# Substitutions in a minibinder against a BrnT family toxin

The target is a BrnT family toxin from Saprospirales.

Target sequence: MPQFEWDENRNQSNLEKHSIGFEKAKEVFEDKNALEFRGTFGSELRILIIGKTLSRVLIALVYTMRSTVVRIISARSASNKEAKSYLEHNLSKQSQDEDEH

Starting minibinder: MFTRKEKAEKLRKYFKKLGFTVKHGGKVYSPNSSEKQIFRALRYFFLYLSTLYDNLGDEPEVREFYEESLRILEEEFGVEEEYEEFLRE

Structure prediction before any mutation:
């Protein structure tokens, strides 16, 4: 379990705007089926994770790394497109996942 | 008009330059493989851009990255049809 941090003003704004607080949203880091996007963009790393909370709410969350600490920036309920992509891995399709190289 | 193979080669170089990777269920996808994997990665990249914009589009640097990335993909790599298909899904 990583250590988490966030700006409390951002947490309050996010809760007001999206009805999701970061304390709840961080639960997605325990989802072993999460979909995560990583890349170098501009001067700051922005990592996206789409995953489920313990209450089974699907969240789209943006974070960055401060050393080994996860800094949560934004979180909201997943869109339909995000949910579809998350579920493609978990659908009981025999050959849905292709071999990676 | 670029062939599918030509698009895949352009996309491979671009995603490699960005270091773009996708992790899903403990599996890591790299766009260094087959043409099929590159176009799979393209769909994920469109989703990445959409998600980033929806969460942080108010930030000027995120908005600029979003707009520039789409311009490059559509104008320089010719993937307008793939993007429109993604939008319709």

Every structure and binding outcome here comes from prediction, not from measurement.

## 1. Positions 20, 25, 36 and 43

The first candidate combines F20W, G25R, K36D and R43V. Binder F20 rests on target F37, loop residue G25 hydrogen-bonds with the backbone of target A34, and helical K36 and R43 form salt bridges with target E98 and E88.

The modelled interface is about as good as before, so the starting design remains the running best. Both salt bridges vanish, while W20 adds contact with target R38, and R25 with target N33 and Y86. Gains and losses may cancel.

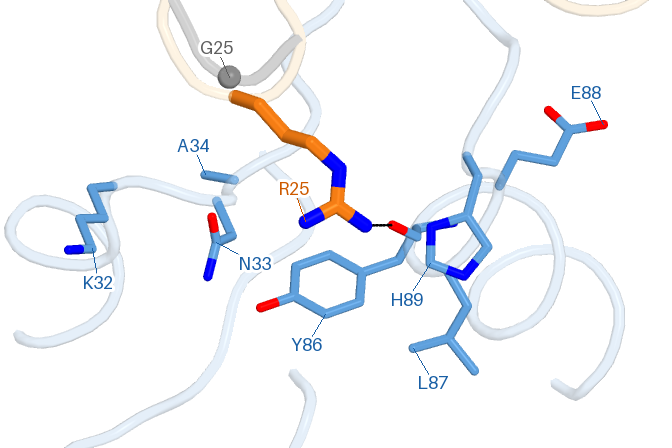
G25R near target N33, A34 and Y86, with the old side chain gray, the new one orange and target residues blue. These views use one predicted model apiece and draw its polar contacts as dashes; a bond that most other predictions lack is treated as absent in the text.

## 2. Position 56

L56M alters a residue in the binder's second helix that lies against target R46, V62 and I73.

Predicted binding hardly moves, and leucine stays. Methionine still touches target V62 and I73, though not R46, suggesting that these similar hydrophobic side chains serve about equally.

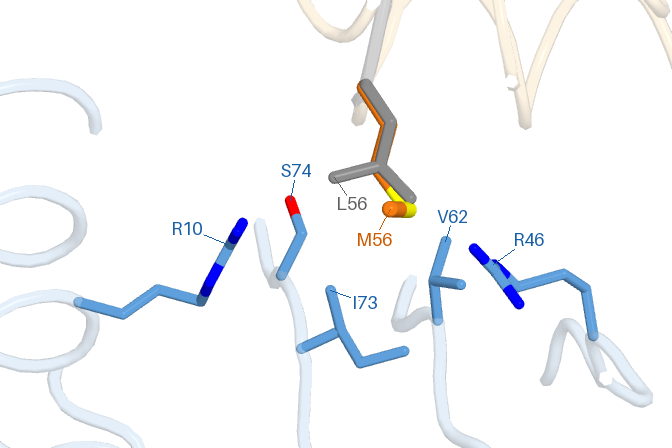
L56M beside target R46, V62 and I73.

## 3. Positions 27, 47, 56 and 89

This candidate carries K27D, L47D, L56W and E89Y. Binder L47 sits against target F37, K81 and E82, and L56 against target R46, V62 and I73. Binder K27 and E89 only graze the target.

The modelled interface deteriorates sharply, and the candidate is discarded. The binder shifts, with D47 hydrogen-bonding to target S85 and H89, W56 meeting target L48, V62 and S74, and D27 pairing with target K93. A charge at a hydrophobic contact and a bulky ring at 56 are both plausible causes.

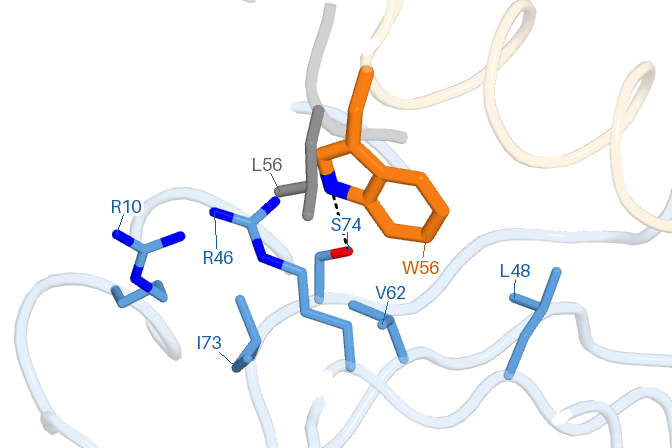
L56W among target R46, L48, V62 and S74.

## 4. Positions 20, 29 and 47

F20L, Y29W and L47I are made together. Binder F20 and L47 both touch target F37, with L47 also reaching target K81 and E82. Binder Y29 barely meets the target.

The set is predicted to diminish binding and is dropped. L20 loses target F37, I47 loses target E82, and W29 finds no steady partner. Thinner packing around target F37 may be responsible.

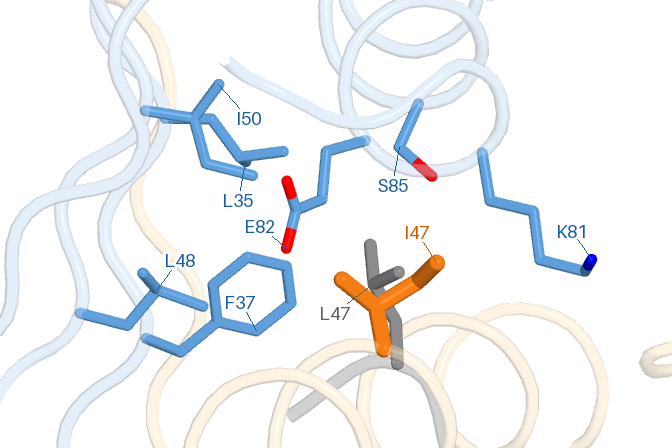
L47I beside target F37, K81 and E82.

## 5. Positions 37, 55 and 68

Next come Q37E, N55M and E68R. Binder N55, in the second helix, hydrogen-bonds to target S74, R76 and the backbone of A60, and touches target V62. Binder Q37 brushes the target's acidic tail, and E68 has no steady contact.

The modelled interaction gets stronger, making this the running best. M55 gives up the hydrogen bonds but spreads across target A60, V62, S74, A75 and R76, while binder Y48 gains target G39. Since E37 and R68 lack steady contacts, hydrophobic packing by methionine is the likeliest explanation, though it is not tested alone.

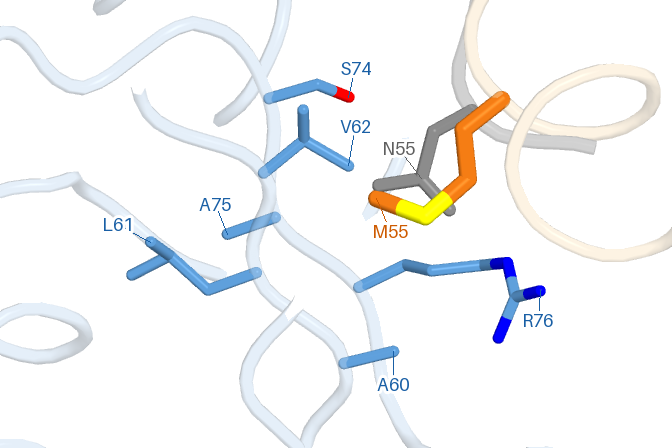
N55M against target A60, V62, S74, A75 and R76.

## 6. Position 56

L56N puts a small amide in place of the binder leucine that now touches target V62 and I73.

This substitution is predicted to stabilize the complex and is carried forward. N56 hydrogen-bonds to target R46 and S74, and binder L52 regains contact with target R46. The site offers polar partners that leucine and methionine probably leave unsatisfied.

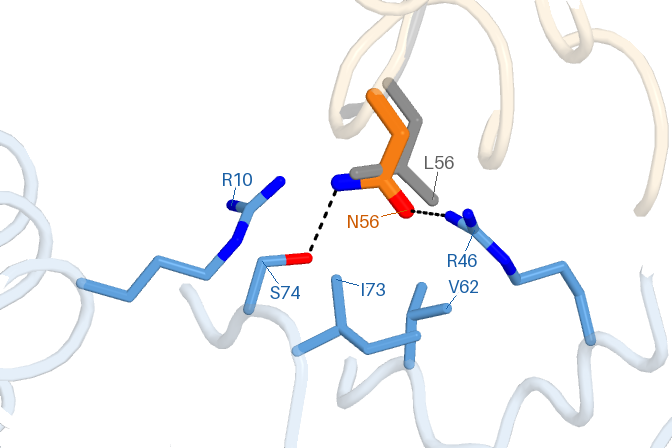
L56N among target R46, V62, I73 and S74.

## 7. Position 21

T21S removes a methyl group from the binder's first strand, where the backbone hydrogen-bonds with that of target R38.

The modelled interaction is essentially unchanged, and threonine stays. S21 makes the same backbone bond, which does not appear to need the methyl group.

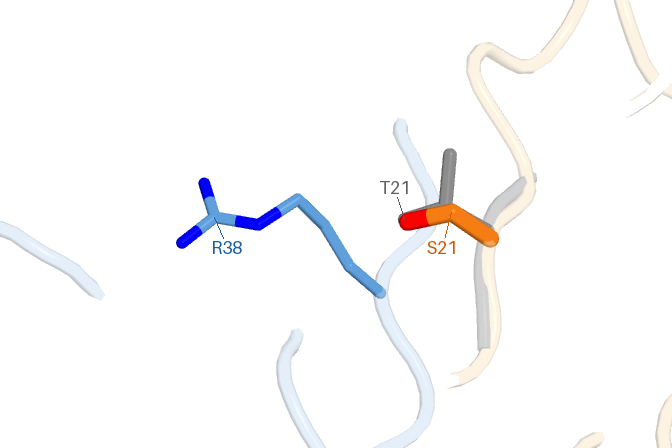
T21S opposite target R38.

## 8. Positions 21, 25 and 87

Here T21S is joined by G25K and L87K. Binder T21 pairs with target R38, G25 grazes target K32 and A34, and L87, in the last helix, makes a backbone hydrogen bond to target K81.

Predicted binding stays level, so the running best stands. S21 keeps its pairing, and K25 touches target N33 and bonds with the backbone of target A34, but K87 only brushes target K81. These small changes may offset one another.

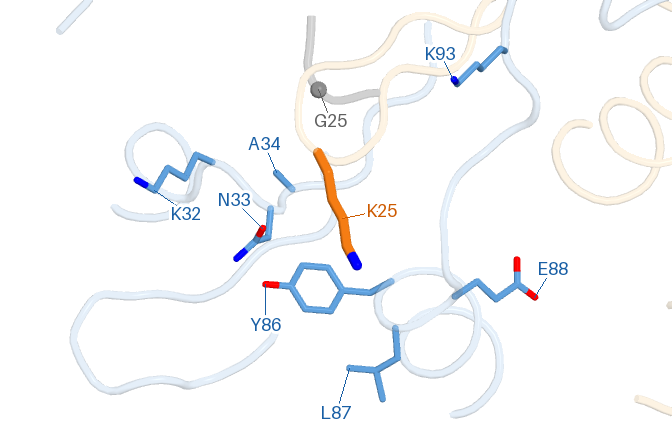
G25K near target K32, N33 and A34.

## 9. Positions 18, 61 and 65

The substitutions are L18N, E61N and F65L. Binder L18 bonds through its backbone to target T40. In the third helix, E61 lies against the like-charged target E44, and F65 against target F41.

The modelled interaction gets weaker, and none is kept. N18 retains its backbone bond, N61 removes the like-charge pairing, and both N18 and L65 touch target F41. However, binder V62 loses target F41 and binder Y48 loses target G39, so rearranged packing may outweigh any electrostatic relief.

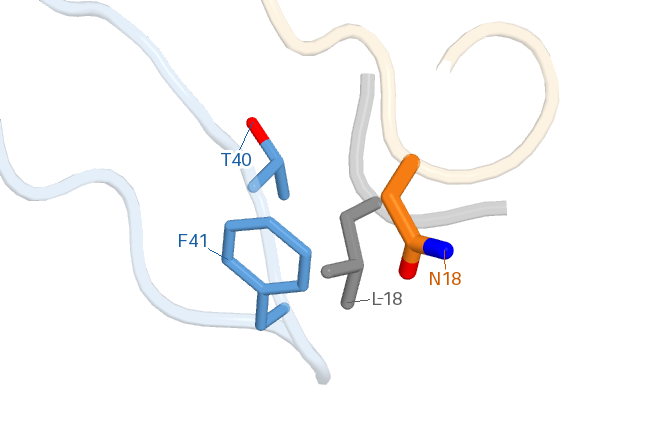
L18N beside target T40 and F41.

## 10. Positions 44, 62, 87 and 89

This candidate combines Y44Q, V62F, L87A and E89I. Binder Y44 rests on target F37 and V62 on target F41, while binder L87 and E89 make backbone hydrogen bonds to target K81.

Together they are predicted to destabilize the complex and are set aside. Q44 still touches target F37 and bonds to target H89, but F62 scarcely reaches target F41, and both bonds to target K81 disappear. Any of these losses, or that of the tyrosine ring, could matter.

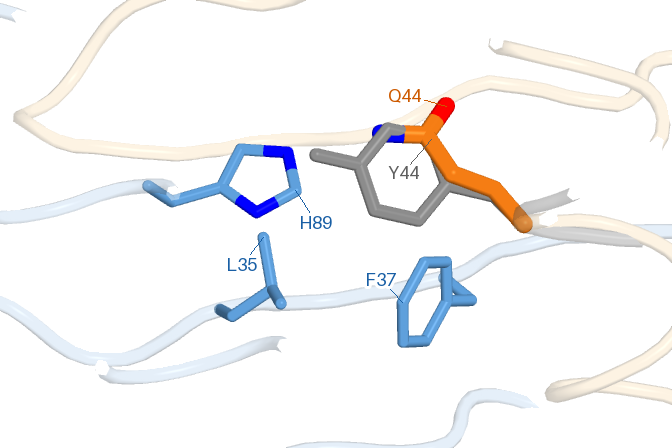
Y44Q near target L35, F37 and H89.

## 11. Position 25

G25K alone adds a long side chain to the binder loop that skims target K32 and A34.

The modelled interface holds steady, and glycine stays. K25 again contacts target N33 and A34, while neighboring binder H24 trades target N33 and H89 for Y86. The exchange seems to bring no net gain.

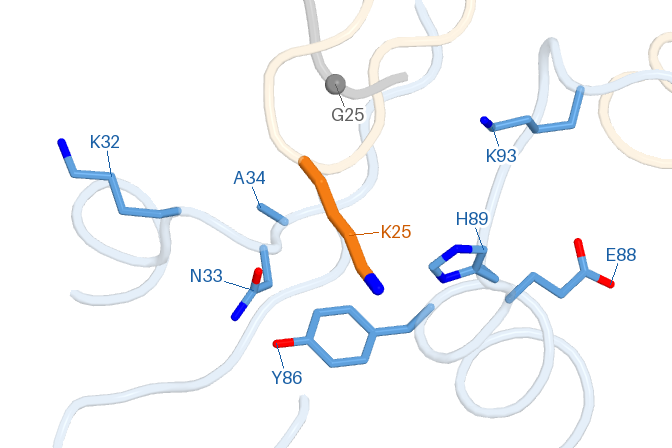
G25K alongside target K32, N33 and A34.

## 12. Positions 48, 55 and 59

Y48R, M55K and E59D arrive together. Binder Y48 lies on target F37, G39 and L48 and bonds to the backbones of target G39 and R46. Binder M55 covers the patch around target V62, and E59 forms salt bridges with target R10 and R46.

The modelled interface deteriorates drastically, and the candidate is discarded. No binding arrangement is predicted with confidence, so new contacts cannot be assigned. Positive charges on hydrophobic patches near target arginines are likely unfavorable, and aspartate may be too short for the salt bridges.

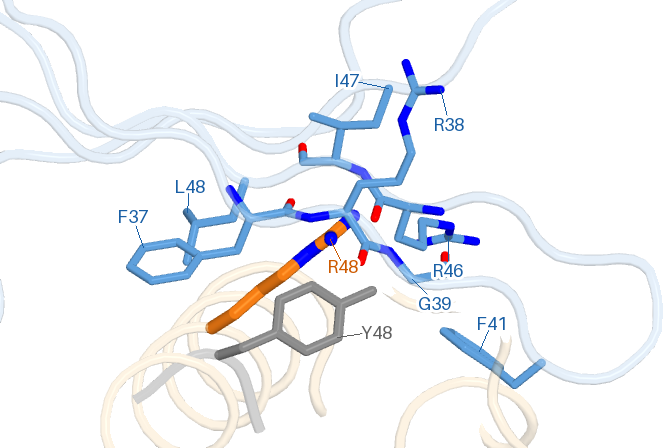
Y48R, laid onto the earlier design's pose, near target F37, G39, R46 and L48.

## 13. Position 56

N56G removes the binder side chain that hydrogen-bonds to target R46 and S74.

This is predicted to diminish binding, so asparagine stays. G56 has no steady contact, suggesting that asparagine helps through its hydrogen bonds and not merely by being smaller than leucine. Glycine may also loosen the helix.

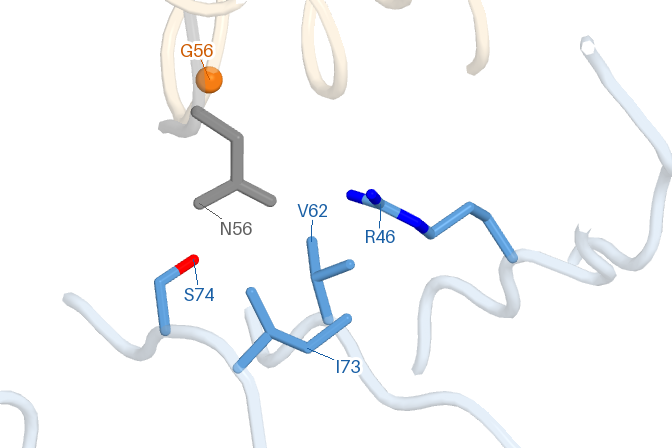
N56G near target R46 and S74.

## 14. Positions 52, 61, 86 and 87

The next set is L52V, E61V, F86L and L87K. Binder L52 touches target R46 and V62, E61 touches target E44, and F86 and L87 make backbone bonds to target K81, against which F86 also rests.

The modelled interaction weakens, leaving the running best in place. V52 touches target F41 instead, V61 only skims the target, and the binder's C-terminal end largely releases target K81. The shorter side chains probably fill these sites less well.

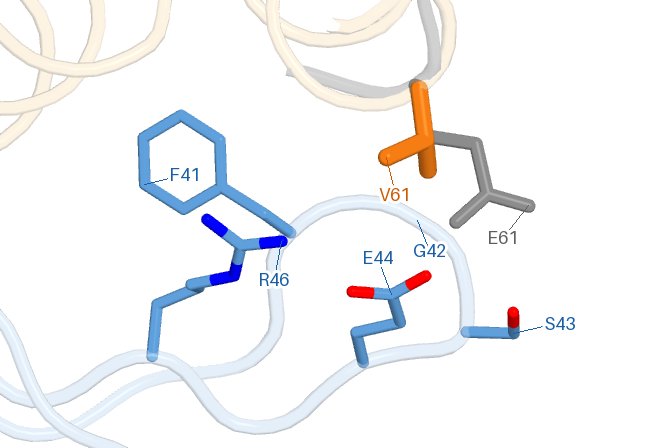
E61V near target F41, G42, E44 and R46.

## 15. Position 87

L87K by itself changes a binder residue whose backbone bonds to target K81.

Predicted stability is much the same, and leucine stays. K87 barely reaches target K81, so that bond seems to contribute little.

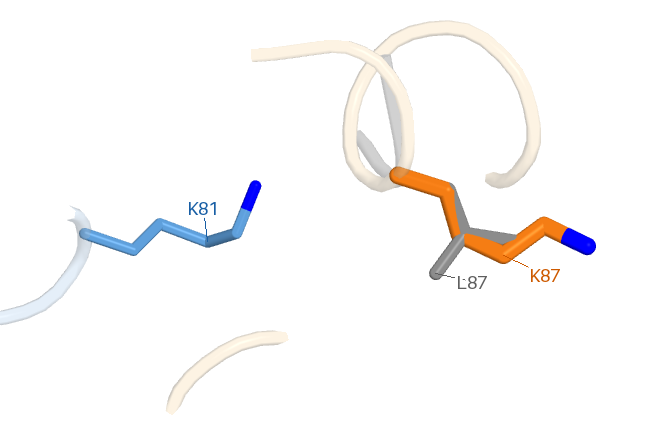
L87K near target K81.

## 16. Positions 52, 59 and 62

This candidate carries L52R, E59L and V62A. Binder L52 lies against target R46 and V62, E59 pairs with target R10 and R46, and binder V62 touches target F41.

The combination is predicted to destabilize the complex severely and is dropped. R52 brings positive charge beside target R46, L59 and A62 lose their contacts, and binder N56 loses its bond to target R46. Adding repulsion while removing salt bridges probably accounts for much of the damage.

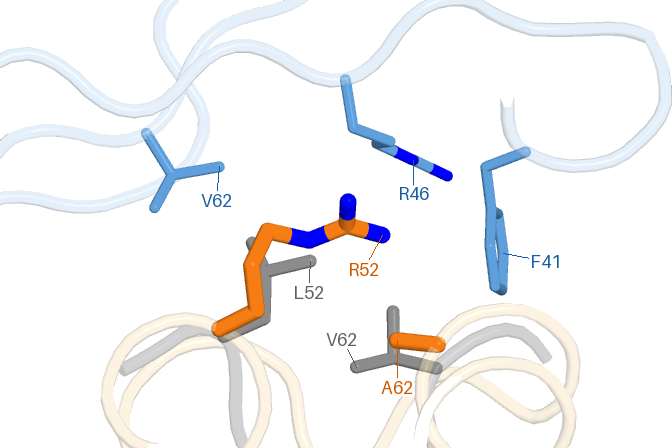
L52R and V62A near target F41, R46 and V62.

## 17. Positions 40, 54 and 65

R40N, D54Q and F65Y are combined. Binder R40 has no steady contact, D54 forms a salt bridge with target R76, and F65 rests on target F41.

The modelled interface deteriorates, so all are left behind. N40 finds no partner and Y65 keeps target F41, but Q54 offers target R76 only a hydrogen bond, and binder L18 loses its backbone bond with target T40. The missing salt bridge and backbone bond are both possible causes.

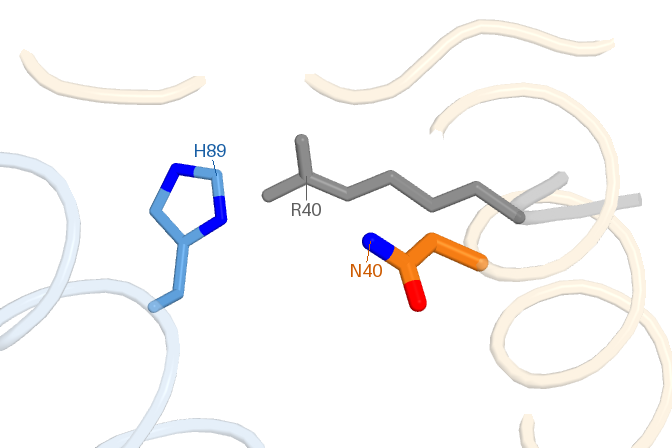
R40N near target H89.

## 18. Positions 21, 25, 74 and 87

T21S, G25K and L87K return with E74L. Binder T21 pairs with target R38, G25 skims target K32 and A34, and L87 bonds to target K81. Binder E74, in the third helix, has no steady target contact.

The set is predicted to boost binding and becomes the running best. S21 keeps its pairing, K25 touches target N33, K87 grazes target K81, and binder H24 gains target Y86 and N90. Only E74L distinguishes this from candidate 8, so it appears to tip the balance. L74 has no steady target contact either, and the contacts do not explain its effect.

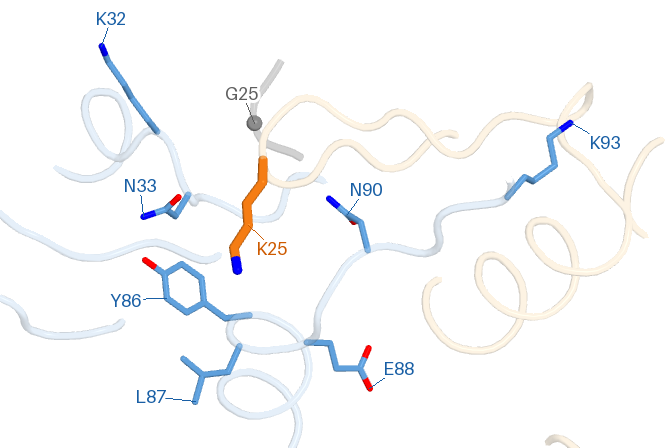
G25K near target N33, Y86 and N90.

## 19. Position 20

F20V shrinks the binder loop residue that lies on target F37.

The modelled interaction gets weaker, and phenylalanine stays. V20 still touches target F37 but presumably covers less of it. A preference for a large aromatic side chain also fits the tolerated set containing tryptophan and the weaker set containing leucine.

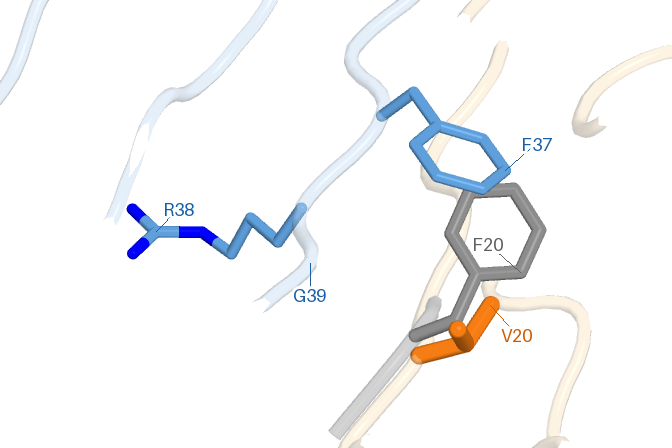
F20V beside target F37, R38 and G39.

## The resulting design

Candidate 18 is the best overall, carrying T21S, G25K, Q37E, N55M, L56N, E68R, E74L and L87K. Its interface is modelled with confidence, and its predicted binding is far better than the starting design's.

Final sequence: MFTRKEKAEKLRKYFKKLGFSVKHKGKVYSPNSSEKEIFRALRYFFLYLSTLYDMNGDEPEVREFYERSLRILLEEFGVEEEYEEFKRE

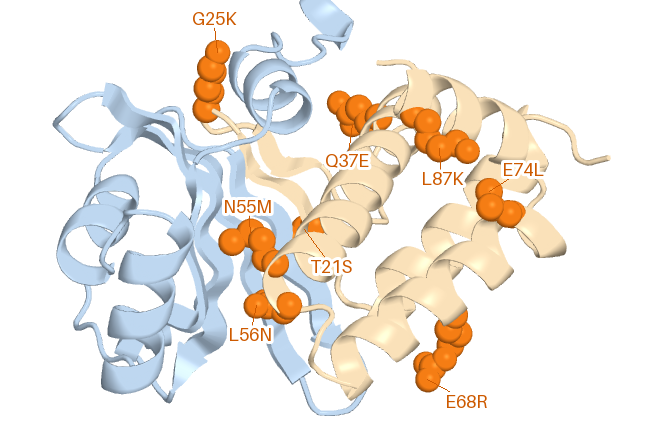
The final complex, with the target pale blue, the binder pale orange and side chains that differ from the start as orange spheres.

## What this target wants

The predictions favor a binder strand paired with the target backbone around E36 and R38, with some side-chain freedom at binder positions 21 and 25. They favor aromatic and hydrophobic cover for target F37, from binder F20, Y44, L47 and Y48, and for target F41, from binder V62 and F65. Binder L52 and M55 supply similar packing around target V62.

Beside these patches, the predictions favor polar partners: asparagine at binder 56 for target R46 and S74, and acidic residues at binder 54 and 59 for target R76, R10 and R46. Positions 20 and 56 have the clearest support, since other preferences rest mainly on combined substitutions.

The changes to avoid, on these predictions, are a small side chain at binder 20, glycine at 56, charges at the hydrophobic contacts, and positive charge near target R46, especially when the neighboring salt bridges are also removed.